# Single replacements in a minibinder directed at ribosomal protein uL18

Target, bacterial large ribosomal subunit protein uL18: MKYTKQEARKRRHYRVRSKVSGTAAKPRLNVFKSNTNFYAQIIDDTTGTTLVSASSLNLGLKSGNIEAAKKVAEEIAKLAIAKSIVDVVFDRGGYLYHGKVKAFAEAARENGLKF

Starting design, a helical minibinder of 71 residues: SREMMRARLEDARRRYVALARNRPKLRKVANLVVETLDKKLAKLARGEFSDQDAVEFRRLENYLVDLEAQQ

Predicted structure:
């Protein structure tokens, strides 16, 4: 039986998550794509808390396209720096590094995050 | 001491302002950090500067050194 795209992504995500963990000093920058939106959050895995988050939904963007991913990256970087977070561990969320995820990562770096 | 911490915060602030002025690619980031440092200076002036604020400030001091080294 072949896995669906969503099932395959979930398996990749769980595998990546087991190898990528954040701390208070270097928290985890995670992404998630829905059909219509792009989401990002920065997580301290030692406490299980989300330190900052941003989404195309909360920014009022009509879709989760590449431009939306760049704007989410700008926003999450701004929120992070306001809390003195600059060093992060990037967690692709089981997605391949291209398209929206690549655009997000490049924009996040341009806006001051180190990973 | 409180006087020493204030001096360090103000020095870092001046250097981030210089980055914003001299390095266009860093201007947006540097200005965001200046805003963050101003909030910490205000907390220090009010006697509200915590151990956590000191930890966070040290991160921004280290970041400053990294950015300056990029030339």
């Amino acid at each position: 039986m072949k896995y669906t795209k969503q099932e395959a992504r979930k398996r990749r995500h769980y595998r990546v998550r087991s190898k990528v963990s954040g701390t208070a000093a270097k928290p985890r920058l995670n992404v998630f794509k829905s059909n219509t939106n792009f989401y990002a959050q920065i997580i301290d895995d030692t406490t299980g808390t989300t330190l900052v988050s941003a989404s195309s939904l909360n920014l009022g963007l009509k879709s989760g396209n590449i431009e939306a991913a760049k704007k989410v990256a700008e926003e999450i970087a701004k929120l992070a720096i306001a809390k003195s977070i600059v060093d992060v561990v990037f967690d692709r969320g089981g997605y391949l590094y291209h398209g929206k995820v690549k655009a997000f990562a490049e924009a996040a770096r341009e806006n001051g995050l180190k990973f | 001491s409180r006087e020493m911490m204030r001096a360090r915060l103000e020095d870092a602030r001046r250097r981030y302002v210089a980055l914003a002025r001299n390095r266009p690619k860093l201007r947006k980031v540097a200005n965001l950090v200046v805003e963050t440092l101003d909030k910490k200076l205000a907390k220090l002036a009010r006697g509200e500067f915590s151990d956590q604020d000191a930890v966070e400030f040290r991160r921004l001091e280290n970041y400053l050194v990294d950015l300056e080294a990029q030339q």

The site on the target comprised the helical residues Glu74, Lys78, Ile81, Ala82, Lys83, Glu110 and Asn111, together with the loop residues Ala24, Ala25, Ser84, Val86, Gly112 and Lys114. The starting design could not be placed on the target with confidence.

All structures and effects on binding described here were computational predictions, not measurements. Each mutant carried one replacement in the binder and was compared with the parent sequence, meaning the best design at that point.

## 1. K40L

The K40L mutant came out behind in the prediction. The replacement exchanged a flexible, charged side chain in binder helix 2 for a hydrophobic one. Neither version had a reliable position on the target, so no contact could account for the difference. Lys40 was retained.

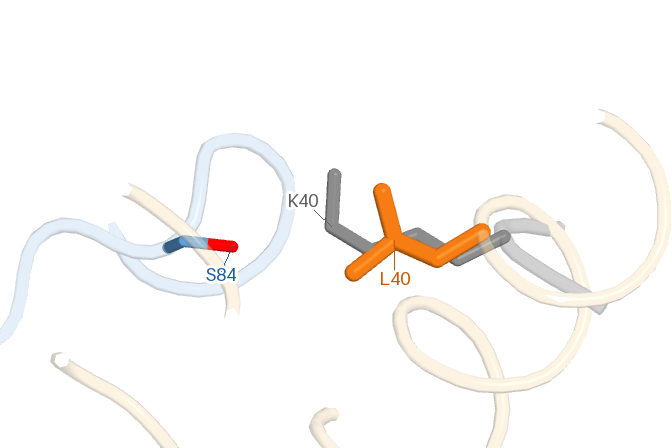
The K40L replacement and target Ser84, with the old side chain in gray, the new one in orange and the target in blue. The close-ups each come from a single predicted structure, whose polar contacts are dashed; the description keeps to bonds found in a majority of the models.

## 2. L32P

L32P, also in helix 2, was expected to give a weaker binder. The binding mode was uncertain both before and after the change. Proline lacks a backbone amide hydrogen and tends to kink helices, which may have contributed. The starting design remained the parent sequence.

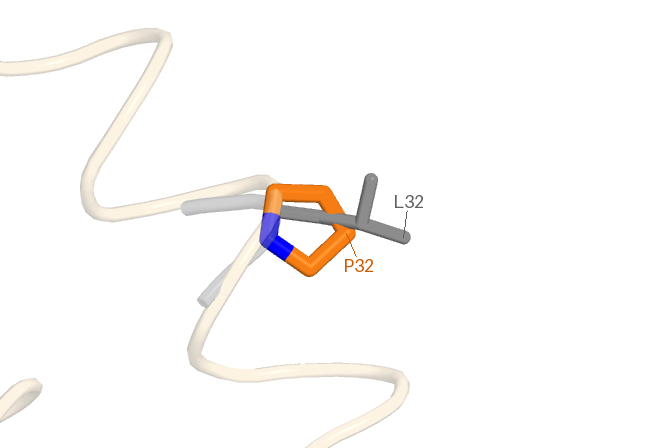
L32P, with the old binder overlaid on the new pose and no target residue near enough to draw.

## 3. D66S

With D66S in helix 3, the design came out ahead in the prediction. The previously unplaced binder now adopted a defined position, in which Ser66 just grazed target Lys114. So faint a contact did not explain the gain, particularly since aspartate would ordinarily complement a lysine. D66S was carried into the parent sequence.

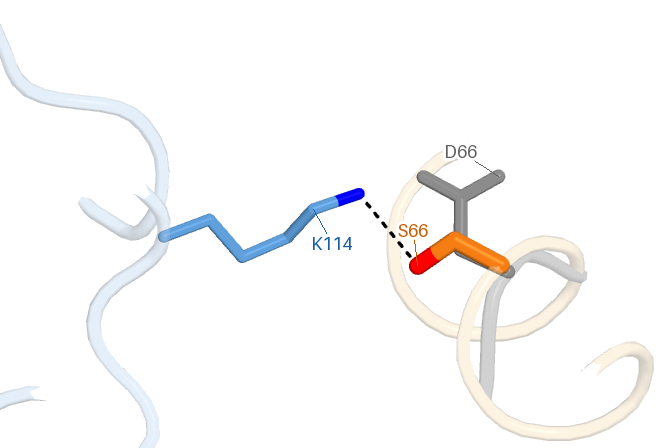
The D66S replacement beside target Lys114.

## 4. L32S

The L32S mutant was expected to be a much weaker binder. In the parent sequence, binder Leu32 lay against Lys78 and Ile81 of the target; with serine, the complex was no longer modelled reliably. Leucine can cover both an isoleucine and the hydrocarbon stem of a lysine, whereas serine was probably too short and polar to do so. Leu32 was kept.

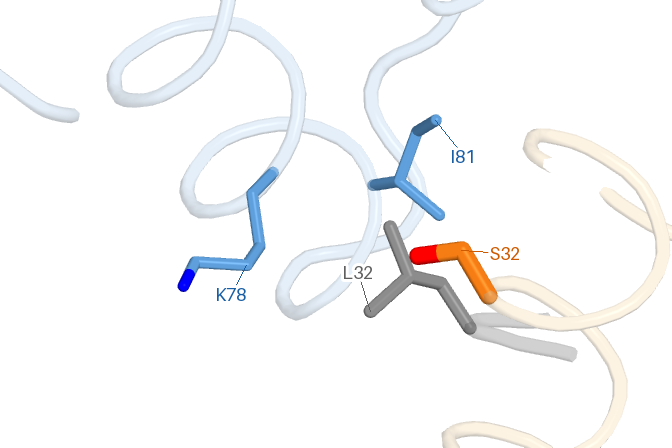
The L32S replacement with target Lys78 and Ile81.

## 5. Y63F

Y63F, in helix 3, fell far behind in the prediction. Binder Tyr63 had rested on target Val86 and Gly112 and formed a hydrogen bond to the Gly112 backbone. Phenylalanine preserved the ring and removed only the hydroxyl, yet the binder lost its defined position. This suggested that the hydroxyl anchored the ring to the target loop, and tyrosine stayed.

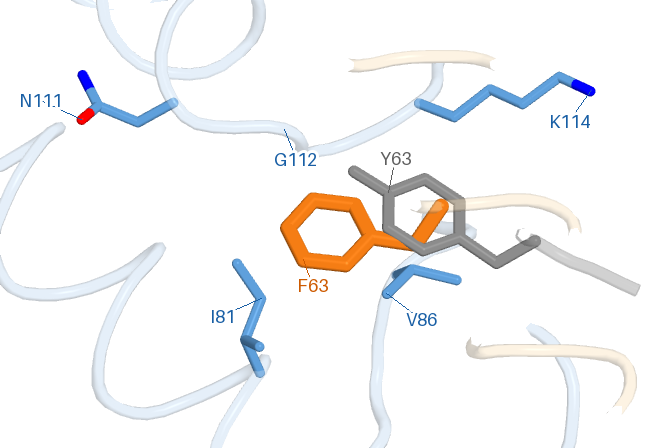
Y63F among target Ile81, Val86, Asn111, Gly112 and Lys114.

## 6. T36E

The T36E replacement in helix 2 yielded a weaker predicted binder. Thr36 had made only glancing contact with target Ile81, Ala82 and Ser84, and the glutamate mutant could not be positioned with any certainty. A longer, charged side chain may have been hard to accommodate next to the nonpolar Ile81 and Ala82. The parent sequence was unchanged.

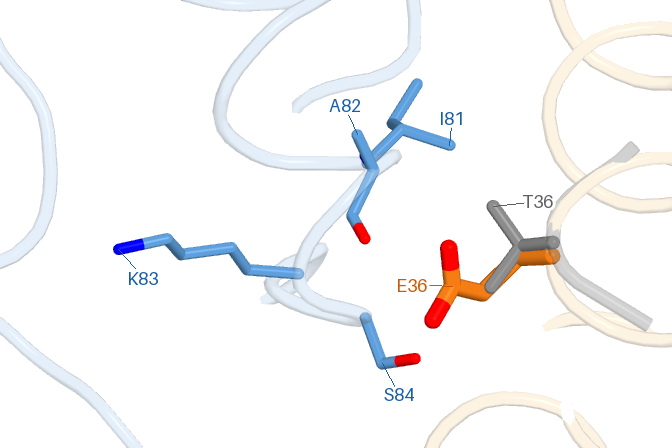
T36E next to target Ile81, Ala82, Lys83 and Ser84.

## 7. S66T

S66T came out behind the parent sequence in the prediction. The light contact of binder Ser66 with target Lys114 gave way to an unresolved binding mode. Threonine keeps the hydroxyl but adds a methyl group close to the backbone, which helices tolerate less well. That could not also explain why serine had improved on aspartate, so the basis of the preference remained unclear. Ser66 was retained.

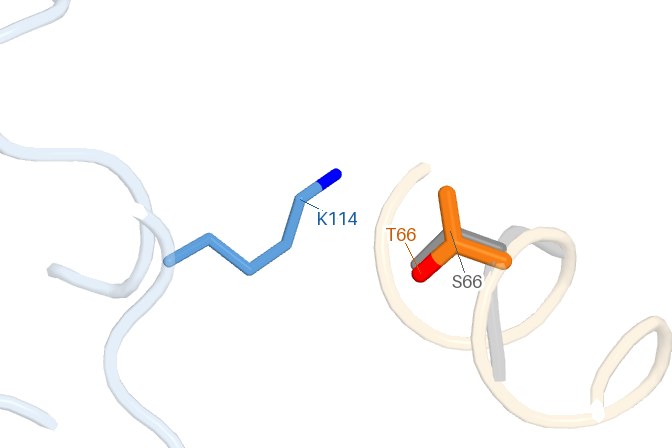
The S66T replacement beside target Lys114.

## 8. D11L

The D11L mutant was expected to be a much stronger binder. Position 11 lay in helix 1, and neither aspartate nor leucine made a persistent contact with the target, so the interface offered no direct explanation. Leucine favors helices far more than aspartate does and may have stabilized the binder's own fold. D11L joined D66S in the parent sequence.

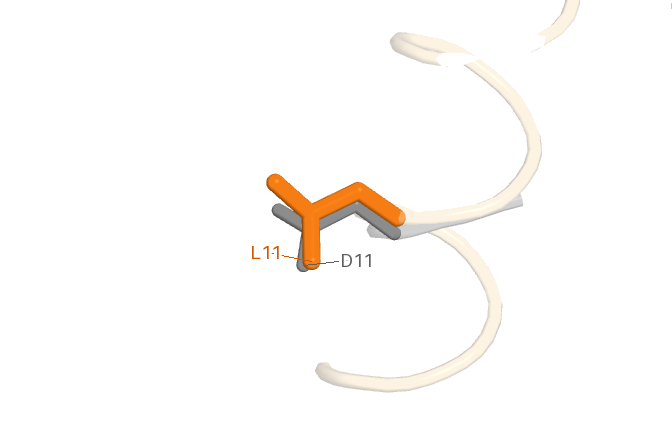
The D11L replacement, with no target residue close enough to be shown.

## 9. Y63I

Y63I produced a much weaker predicted binder. In the updated parent sequence, Tyr63 lay against target Val86 and Lys114 and was still hydrogen-bonded to the Gly112 backbone. With isoleucine, no dependable complex was obtained. This side chain is hydrophobic but lacks both the reach and the hydroxyl of tyrosine, so it presumably could not secure the loop. The replacement was discarded.

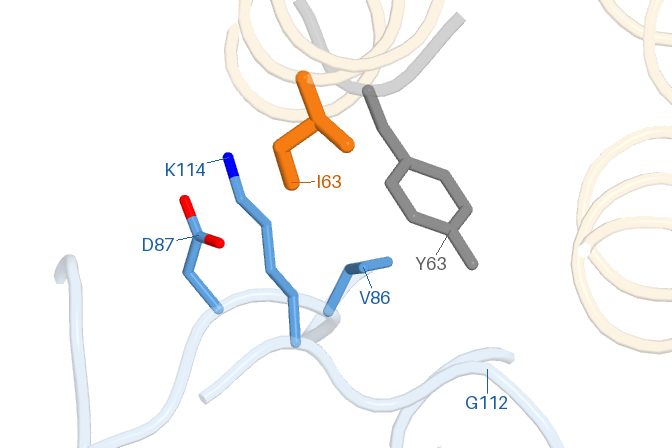
Y63I with target Val86, Asp87, Gly112 and Lys114.

## 10. Y63F

Y63F, now made in the background containing Leu11, again came out far behind in the prediction. The contacts of Tyr63 with target Val86, Lys114 and the Gly112 backbone were replaced by an uncertain placement of the whole binder. The benefit of Leu11 thus did not offset the missing hydroxyl, which strengthened the inference that the hydrogen bond mattered. Tyr63 was kept.

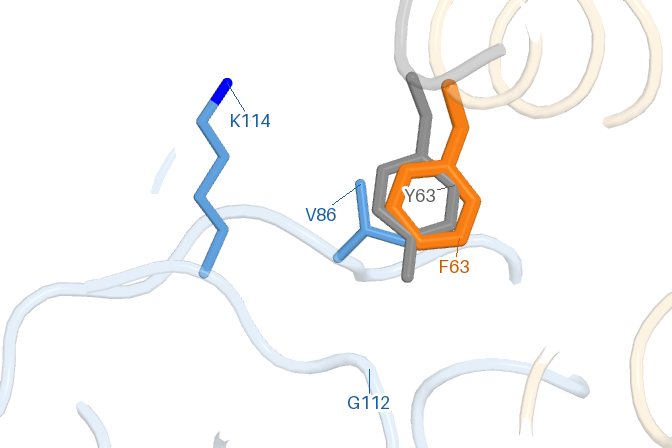
Y63F with target Val86, Gly112 and Lys114.

## 11. T36V

The prediction put T36V ahead of the parent sequence. Binder Thr36 had by this stage formed a hydrogen bond to the backbone of target Ile81; Val36 gave that up and sat against Ala82. Valine has nearly the shape of threonine, with a methyl in place of the hydroxyl. Together with the glutamate result, this suggested that the spot suited a compact nonpolar group better than a polar one. T36V was carried forward.

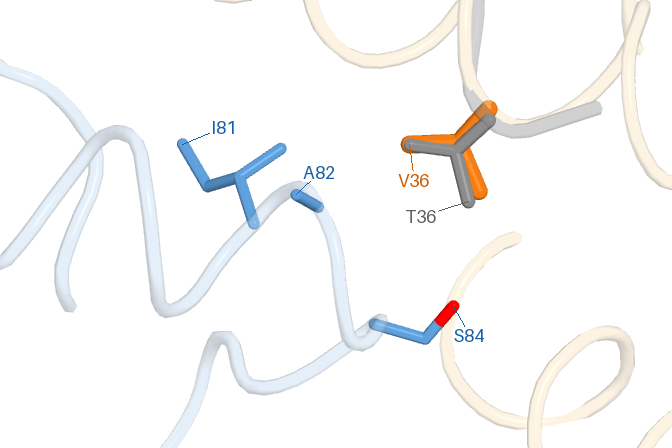
T36V facing target Ile81, Ala82 and Ser84.

## 12. V29L

With V29L in helix 2, the design was expected to be a weaker binder. Val29 had fitted against target Asn111 and Gly112. Leu29 kept the contact with Gly112 but exchanged Asn111 for Ile81. Because glycine has no side chain, a partner can approach its backbone closely, and the shorter valine may have made the snugger fit. Val29 remained in place.

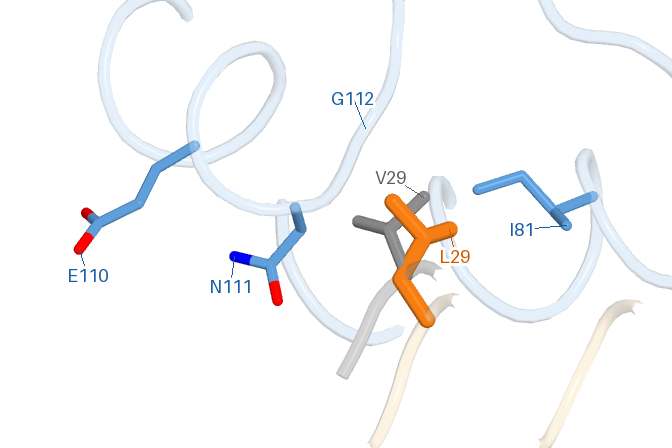
V29L among target Ile81, Glu110, Asn111 and Gly112.

## 13. K28F

The K28F mutant finished far behind in the prediction. Lys28, in binder helix 2, had formed a salt bridge with target Glu74 and a hydrogen bond with Asn111. Phe28 made neither and leaned on target Lys78 instead. The new nonpolar contact apparently could not make up for an amino group that had served two polar partners. Lysine was retained.

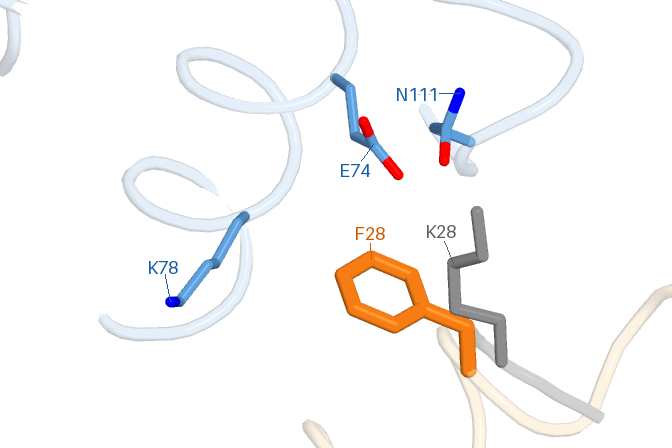
K28F with target Glu74, Lys78 and Asn111.

## 14. E56V

E56V, in helix 3, was expected to give a much weaker binder. Glu56 had rested against target Ser84, and the valine mutant had no well-defined position on the target. Valine branches directly beside the backbone, so it may have crowded this contact or disturbed the helix. The parent sequence kept Glu56.

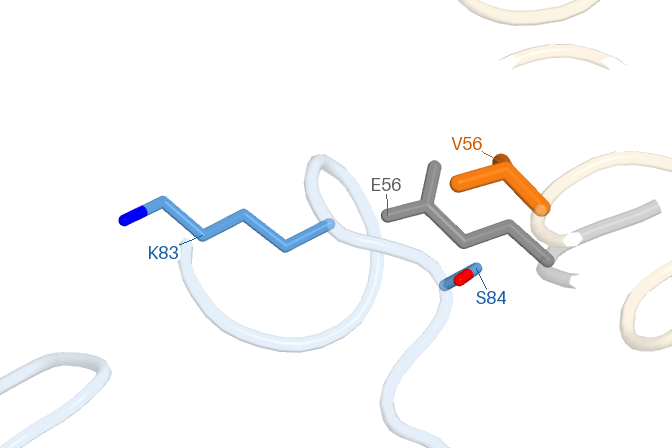
The E56V replacement near target Lys83 and Ser84.

## 15. E56G

E56G came out about level with the parent sequence in the prediction. Gly56 only brushed target Ser84, while binder Tyr63 gained a packing contact with target Gly112. The glutamate side chain therefore seemed dispensable. Since glycine is itself a poor helix former, the penalty for valine more likely reflected its shape than helix preference alone. E56G was not adopted.

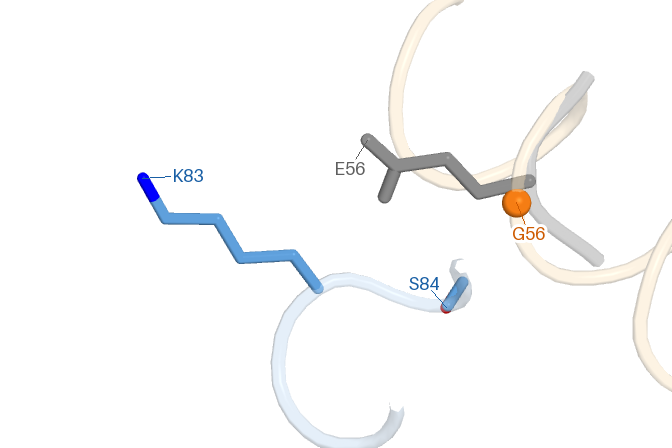
The E56G replacement near target Lys83 and Ser84.

## 16. L32I

The L32I mutant was expected to bind about as well as the parent sequence. Ile32 preserved the contacts of leucine with target Lys78 and Ile81 and also reached Ala82, without a clear benefit. Taken with the proline and serine mutants, this suggested a need for a sizeable aliphatic side chain, with some freedom in its branching. Leu32 stayed.

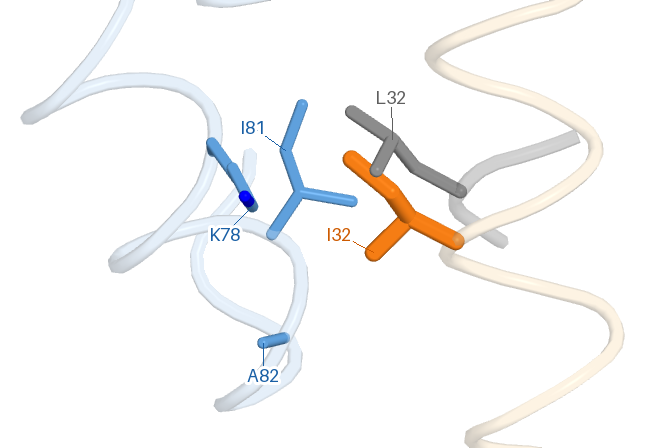
L32I against target Lys78, Ile81 and Ala82.

## 17. E56Q

Predicted binding was essentially unchanged by E56Q. Gln56 lay against target Ser84 as glutamate had, and binder Tyr63 again picked up contact with target Gly112. Glutamine resembles glutamate in size but is neutral, so the negative charge appeared to contribute little. With no advantage, the replacement was not carried forward.

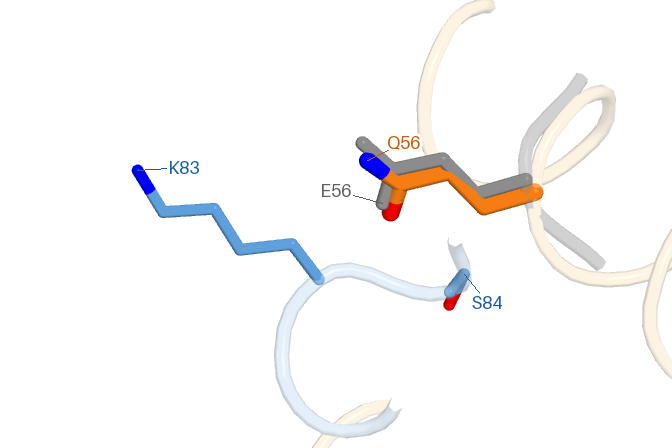
The E56Q replacement near target Lys83 and Ser84.

## 18. E56Y

The E56Y mutant came out behind in the prediction. Tyr56 still met target Ser84, so the contacts alone did not explain the decline. Across the series, position 56 tolerated glutamate, glutamine and glycine but disfavored valine and tyrosine, perhaps because it had little room for an early branch or a rigid ring. Glu56 was retained.

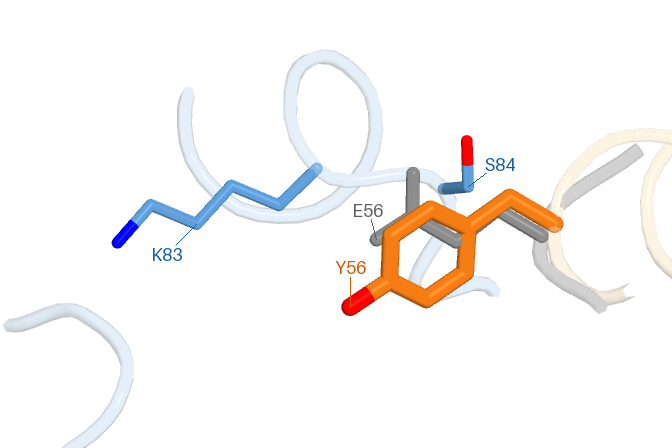
The E56Y replacement near target Lys83 and Ser84.

## Best design and preferences of the target

The best design combined D66S, D11L and T36V. It was expected to be a much stronger binder than the starting design, and its interface was modelled with confidence.

Its sequence was: SREMMRARLELARRRYVALARNRPKLRKVANLVVEVLDKKLAKLARGEFSDQDAVEFRRLENYLVSLEAQQ

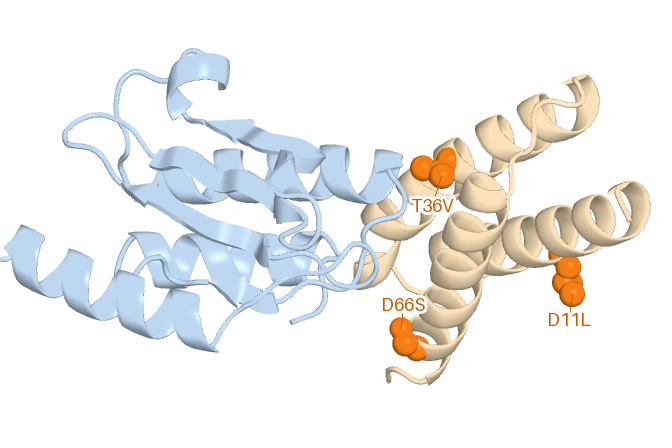
The whole final complex, with the target in pale blue, the binder in pale orange and the side chains that differ from the starting design as orange spheres.

Binder helices 2 and 3 carried the interface. On helix 2, the predictions favored a lysine at position 28 to engage target Glu74 and Asn111, followed by a strip of aliphatic residues matched in size to the surface. These were valine at 29 against Asn111 and Gly112, leucine or isoleucine at 32 over Lys78 and Ile81, and valine at 36 against Ala82.

On helix 3, they strongly favored tyrosine at 63, which lay on target Val86 and Lys114 and hydrogen-bonded to the Gly112 backbone. Binder Glu56 and Leu60 both met target Ser84; position 56 also accepted glutamine or glycine, and Leu60 was never varied. Leucine at 11 and serine at 66 were preferred as well, for reasons the contacts did not reveal.

The predictions argued most strongly against removing the Tyr63 hydroxyl, exchanging Lys28 for phenylalanine, or placing serine at 32 or valine at 56. They also disfavored leucine at 29 or 40, proline at 32, glutamate at 36, tyrosine at 56 and threonine at 66. Overall, they favored closely fitting hydrophobic side chains along the target helix, with polar anchors at binder positions 28 and 63.